A phenylalanine on one of the target's helices lay at the heart of this binding site, with side chains from two binder helices gathered around it. The target was a response regulator receiver from Desulfovibrionaceae, and the binder was a three-helix miniprotein of 72 residues. Every structure described here, and every gain, loss or lack of effect, was computed rather than measured.

Target sequence: MAGKRFLIVDDDQRFAELVALTLSRYADCVVSLGGGDAVLQFQHHLRKNEPFDAVIMDIEMPGMTGHEVVARMRETEKSNGINPLHAFKLIMLTAHKDVKNISSSFFRGGADAFIPKEQTSEKLVSELKKINLI

Starting binder sequence: MSREERKERRERRDFPILLDLFNVMVQARKEGLTDREIVEKALRVYLERGGGKDELVLEFFRELEEIAREAE

Folding the sequences together gives this model.
């Protein structure tokens, strides 16, 4: 069975389930519909020694922003002694052309890829293969 | 065609360029380049491919330079 585990974070349930279905043959996918839940799921799975290999996240969510979510997840890894070479891979999904969020995701979030949400069906699998996640 | 429709067409045209440049930047980070070197490499690649007038991409570089300057 696949040894990879992905956390999918998006407040649009239908879209998040589509992403999970698309990736289901490559990884065990957990869906979170909000930033707070995503942080709790990330922390819970790390405590169980079942860390996520990747987080696939919508940059814009109500409440806790994607940048805040990533910061808490990175701090959780650091606090638990996770080697940076084994830190989760971050894939950002964006529905908007806000270049400030895209550029910030690179330097401050440490994003490994970004994908426009409207191109997810075309590009998600190929981008994850390019970064050796699947 | 409305002003908003023209903006959306430009943005749709520019996003593939941003995706390619983002991938260049990720690779440069893996190679150990500093933040400043990463931005410089991405800009060089953009210009070598005939870029220079893509407004979304130019805004992207302005943001990258700001962030890199702040991060020392």
């Amino acid at each position: 069975m696949a040894g990879k585990r992905f956390l999918i974070v998006d407040d649009d349930q239908r879209f998040a389930e589509l992403v999970a279905l698309t990736l289901s043959r490559y990884a065990d996918c957990v869906v979170s519909l909000g930033g707070g839940d995503a942080v709790l799921q990330f922390q819970h799975h790390l405590r169980k020694n079942e860390p996520f290999d990747a987080v696939i996240m919508d940059i814009e969510m109500p409440g806790m922003t994607g940048h805040e979510v990533v910061a808490r997840m990175r701090e959780t890894e650091k606090s638990n002694g996770i080697n940076p070479l084994h830190a989760f891979k971050l894939i950002m999904l964006t529905a908007h052309k806000d270049v400030k969020n895209i550029s910030s995701s690179f330097f401050r979030g440490g994003a490994d890829a970004f994908i426009p949400k409207e191109q997810t069906s075309e590009k998600l699998v190929s981008e994850l293969k390019k970064i050796n996640l699947i | 065609m409305s002003r908003e429709e023209r903006k959306e067409r430009r943005e749709r045209r520019d996003f593939p360029i941003l995706l390619d440049l983002f991938n260049v930047m990720v690779q440069a980070r893996k190679e150990g380049l500093t933040d400043r070197e990463i931005v410089e490499k991405a800009l060089r690649v953009y210009l070598e491919r005939g870029g220079g007038k893509d407004e979304l991409v130019l805004e992207f570089f302005r943001e990258l330079e700001e962030i890199a300057r702040e991060a020392e």

That phenylalanine, target F106, was contacted in the starting model by binder F22, M25, V26 and R29 on helix 1 and I38 on helix 2. Earlier in helix 1, binder F15 and L19 reached target P116, while helix 3 ran along the target from K97 to F107. Each mutant was compared with the parent sequence, meaning the best design up to that point.

The change F15→Y, in binder helix 1, was predicted to be tolerated, with no real gain or loss. Phenylalanine had rested against target K97 and P116, whereas tyrosine kept only P116. The added hydroxyl apparently offered nothing useful, and the parent sequence retained F15.

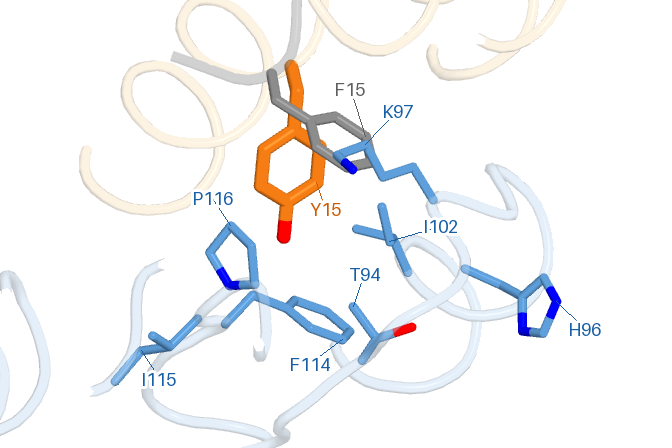
Binder F15→Y near target K97, I102 and P116, with the old side chain in gray, the new one in orange and target residues in blue. These views use one predicted model apiece and draw its polar contacts as dashes; some don't hold up in repeat predictions, and the text doesn't count them.

R29→Y, further along helix 1, was expected to reduce affinity. Arginine had hydrogen-bonded to the backbone of target F106 and A111 while lying against F106 and G110. The mutant could not be placed reliably on the target, perhaps because a rigid ring cannot reproduce arginine's reach and hydrogen bonding. R29 stayed.

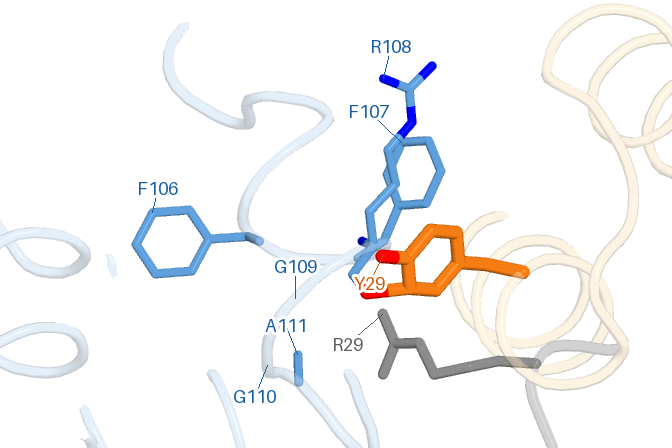
Binder R29→Y beside target F106, G110 and A111.

In helix 3, F60→L was computed to be neutral. The ring had touched target V99, I102 and S103, while leucine reached only V99. This suggested that the additional aromatic contacts contributed little, but the change brought no benefit and was not kept.

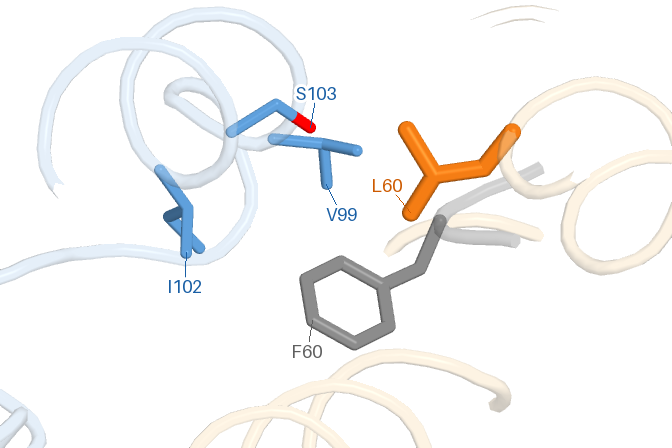
Binder F60→L with target V99, I102 and S103.

The mutant F15→N was predicted to be damaging. No dependable bound arrangement emerged once the ring that had met target K97 and P116 gave way to a short amide. Loss of nonpolar surface was a plausible cause, and the parent sequence stood.

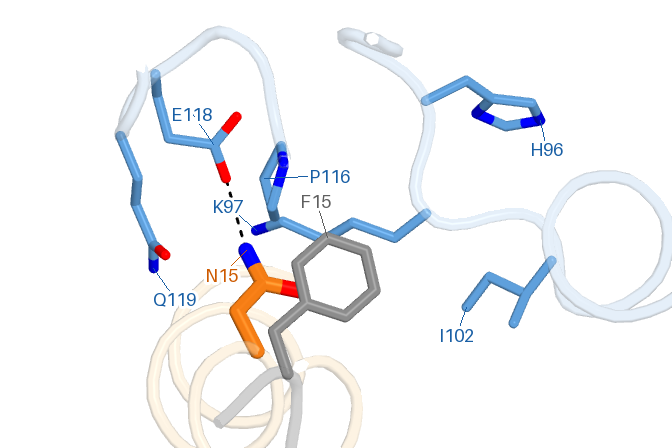
Binder F15→N among target H96, K97, I102 and P116.

D20→S, in helix 1, left the expected affinity about the same. Neither aspartate nor serine made a lasting contact with the target, so the negative charge seemed unimportant to the interface. The change was not carried forward.

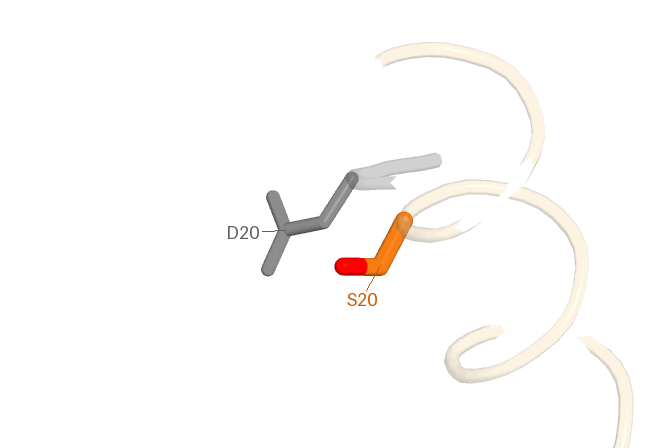
Binder D20→S, with no target residue near enough to be drawn.

On helix 2, I38→Y was computed to be unfavorable. Isoleucine had sat against target F106, and the tyrosine mutant gave no trustworthy model of the complex. A larger ring may have crowded the space that F106 occupied. The parent sequence kept I38.

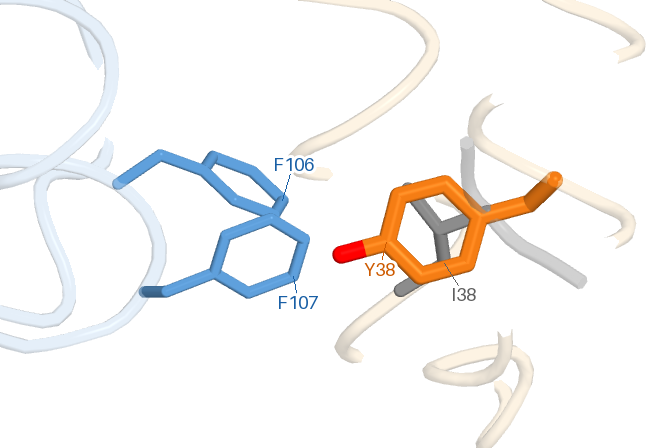
Binder I38→Y, laid onto the parent's pose, beside target F106 and F107.

F22→L, in helix 1, was expected to enhance affinity. Phenylalanine had contacted target I102, F106, A111, A113 and F114, of which leucine retained I102 and F114. Elsewhere, binder F15 gained target T94 and A95 and binder M25 gained F107, while binder E11 lost K97. The smaller hydrophobic side chain may have let the whole helix settle more comfortably. This mutant became the parent sequence.

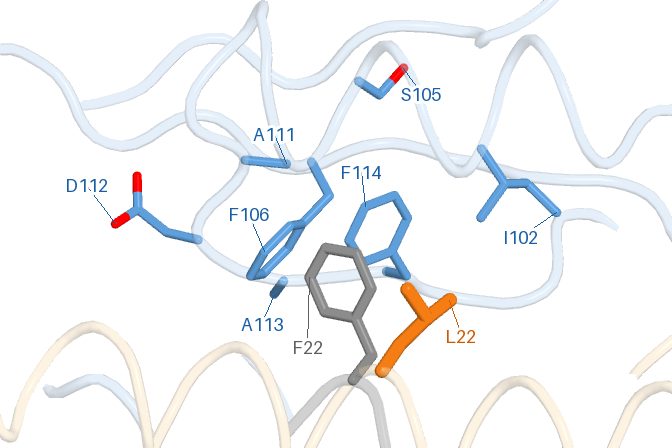
Binder F22→L with target I102, F106, A111, A113 and F114.

The change F60→W was predicted to be damaging. Tryptophan exchanged phenylalanine's packing against target V99 and S103 for a hydrogen bond to S103. Binder L18 picked up target V99 and binder V26 moved from target D112 to F114, but binder F15 and E59 lost P116 and V99, respectively. The bulkier ring seemed to shift the interface at a cost that the hydrogen bond did not repay, and F60 remained.

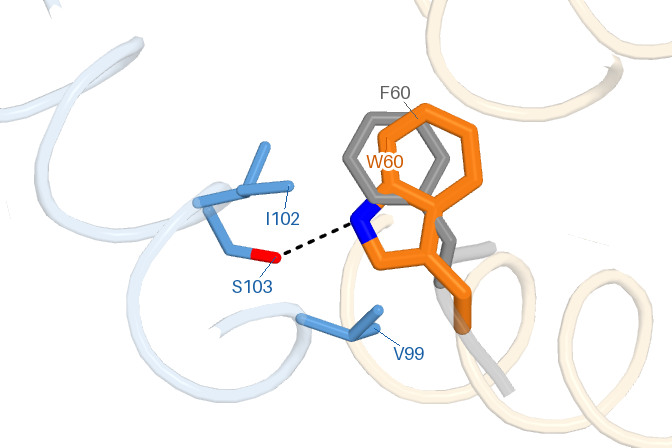
Binder F60→W facing target V99, I102 and S103.

E31→Q, in helix 1, was computed to make little difference. Neither glutamate nor its neutral counterpart engaged the target consistently, and the parent sequence was left as it was.

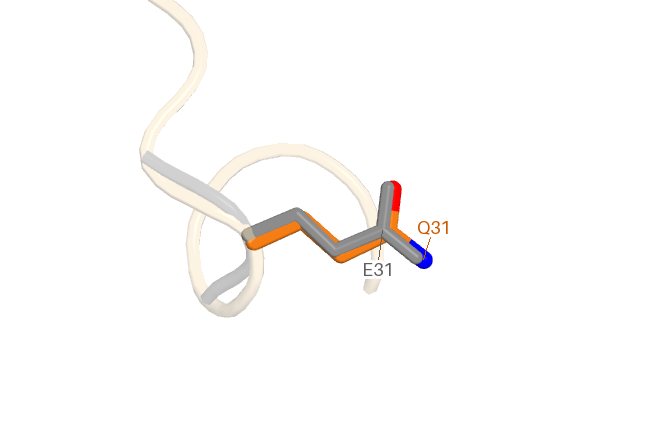
Binder E31→Q, with no target residue within drawing distance.

For N23→K, also in helix 1, the computed effect was strongly favorable. Asparagine had found no stable partner, whereas lysine formed a salt bridge with target E127, and binder L56 gained a contact with target H96. The longer, positive side chain also came near target K130, but attraction to the glutamate presumably outweighed that repulsion. K23 joined L22 in the parent sequence.

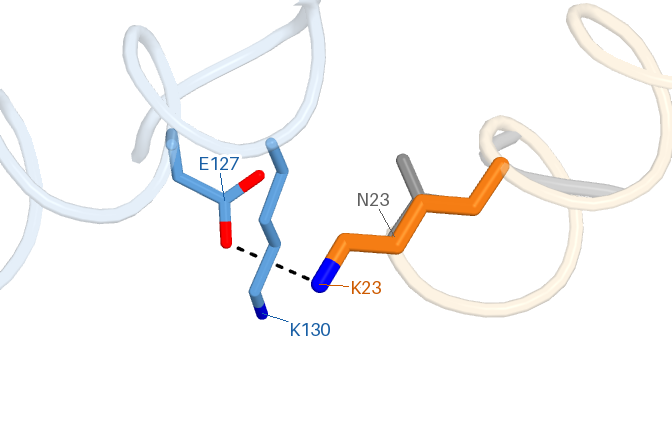
Binder N23→K near target E127 and K130.

L18→F, in helix 1, was expected to reduce affinity sharply. Leucine had only grazed target V99 and I102. Phenylalanine made fuller contact with V99, yet binder L19 lost target F114, and binder L56 and E59 lost target H96 and V99, respectively. The ring may have acted as a wedge, improving its own contact while lifting others away. It was not adopted.

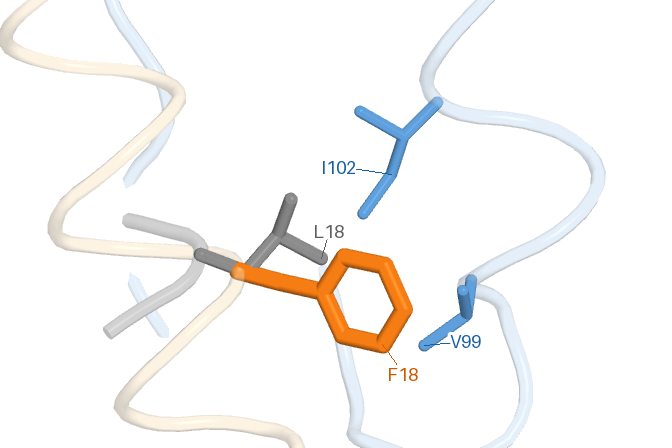
Binder L18→F next to target V99 and I102.

In helix 3, L64→N was predicted to be advantageous. Leucine had leaned on target S103 and F107, and asparagine preserved the F107 contact while hydrogen-bonding to S103. Although binder I67 lost its contact with that serine, giving a polar target residue a polar partner was a likely source of the gain. N64 was carried forward.

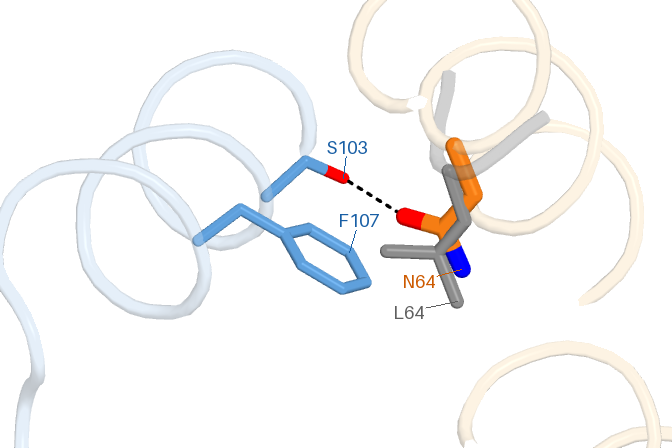
Binder L64→N with target S103 and F107.

The mutant L18→N was computed to be highly unfavorable. Leucine's contacts with target V99 and I102 had been slight, yet with asparagine no convincing complex was obtained. Those contacts alone did not explain so large an effect, though a polar amide may be costly beside nonpolar residues, and asparagine is a poorer helix former. The parent sequence was unchanged.

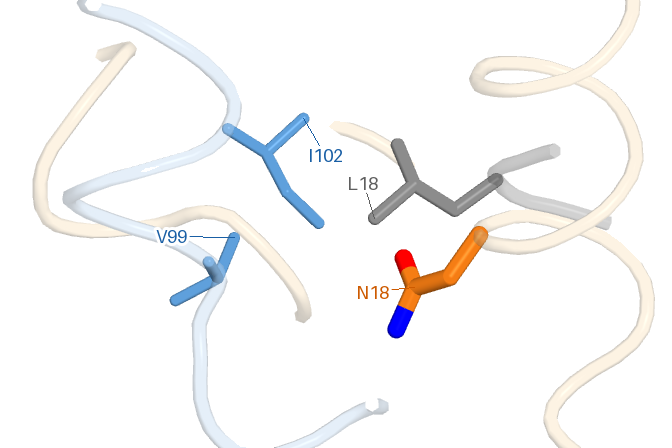
Binder L18→N, superimposed on the parent's pose, with target V99 and I102.

R29→D was predicted to be severely damaging. In this parent, arginine hydrogen-bonded to the backbone of target F106, G110 and A111. Aspartate merely brushed F106, and binder L56 lost target H96. A short carboxylate cannot donate those hydrogen bonds, and its charge was probably unwelcome near target D112. Arginine was retained.

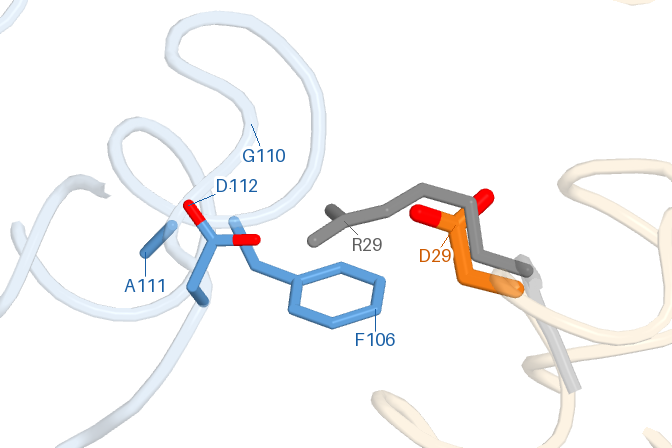
Binder R29→D beside target F106, G110, A111 and D112.

F15→N, now made in the parent sequence carrying L22, K23 and N64, was expected to reduce affinity greatly. Here the ring had nestled among target T94, A95, H96, I102 and P116. Asparagine replaced all of that with a hydrogen bond to target K123, and binder E11 lost target H96. The polar contact appeared to be a poor substitute for broad packing, so F15 stayed.

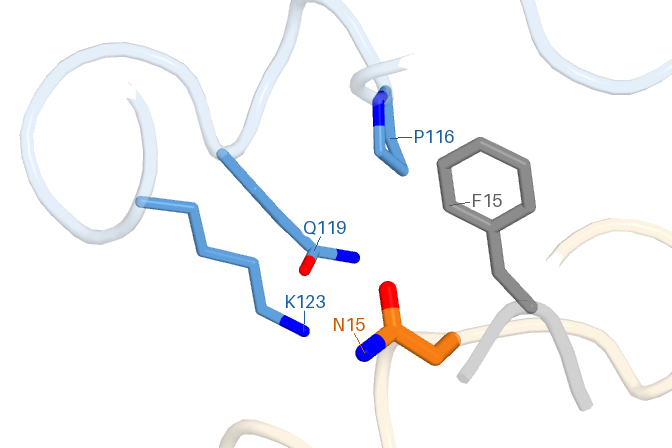
Binder F15→N, with the old binder laid onto the new pose, near target P116, Q119 and K123.

The change L18→I was computed to be favorable. Leucine had skimmed target V99 and I102, and isoleucine skimmed only V99, so its own contacts did not account for the result. Elsewhere, binder L22 gained target F106 and binder I67 gained S103 and S104, while binder F60 lost S103. A similarly sized but differently branched side chain may have adjusted how the helices sat. I18 entered the parent sequence.

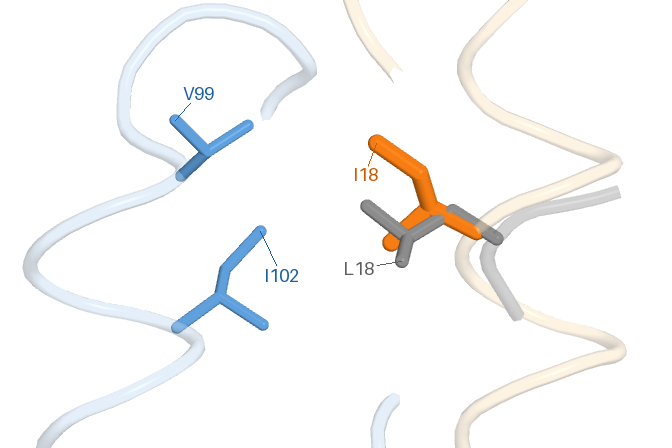
Binder L18→I alongside target V99 and I102.

R29→A was expected to reduce affinity. Arginine had packed against target F106 and G110, bonded to the backbone of F106 and A111, and formed a salt bridge with D112. Alanine hardly reached F106, and binder F15 and L22 lost target P116 and F106, respectively. As with tyrosine and aspartate, the likely problem was the loss of a long hydrogen-bond donor. The change was set aside.

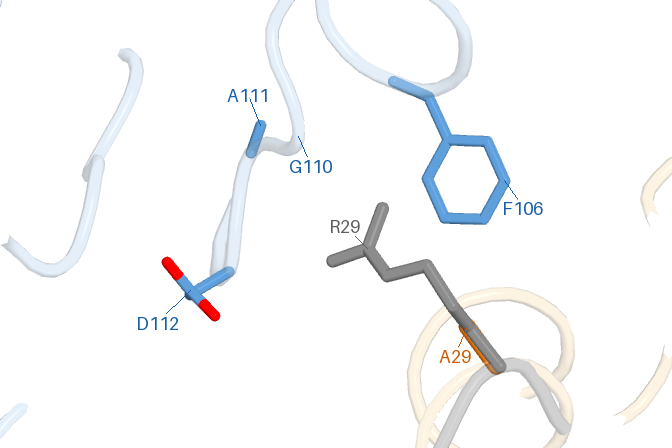
Binder R29→A with target F106, G110, A111 and D112.

The best design of the series combined L18→I, F22→L, N23→K and L64→N. It was predicted to be far more favorable than the starting binder, and its interface was modelled with confidence.

Final binder sequence: MSREERKERRERRDFPIILDLLKVMVQARKEGLTDREIVEKALRVYLERGGGKDELVLEFFRENEEIAREAE

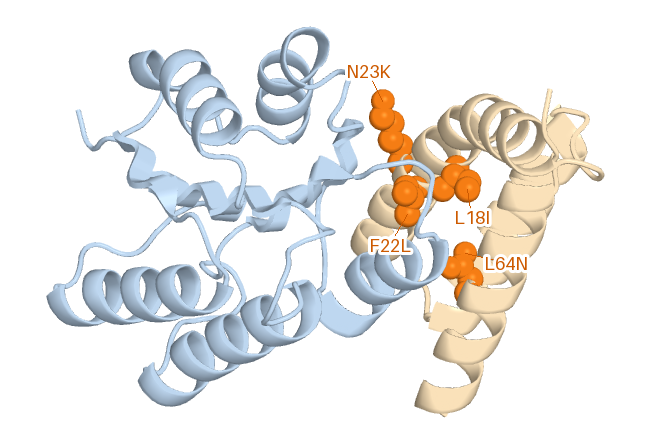
The whole final complex, with the target in pale blue, the binder in pale orange and the side chains that differ from the start as orange spheres.

Against this target, the predictions favored a hydrophobic surface fitted around F106 and F107, supplied by binder L22, M25, V26, I38, V39 and I67. Binder F15 and L19 extended that surface toward target T94, F114 and P116, with position 15 best served by an aromatic ring. Elsewhere, moderate size was enough or better: leucine was preferred to phenylalanine at 22, isoleucine was the best residue tried at 18, and either phenylalanine or leucine suited 60.

The favored polar residues each had a specific partner. These were arginine at binder position 29 for the target backbone at F106 and A111 and the charge of D112, lysine at 23 for target E127, and asparagine at 64 for target S103. Removing the charge at binder positions 20 or 31, away from the contact surface, made little computed difference. The predictions argued against added aromatic bulk at 18, 38 and 60, against asparagine at 15 or 18, and against giving up the arginine at 29.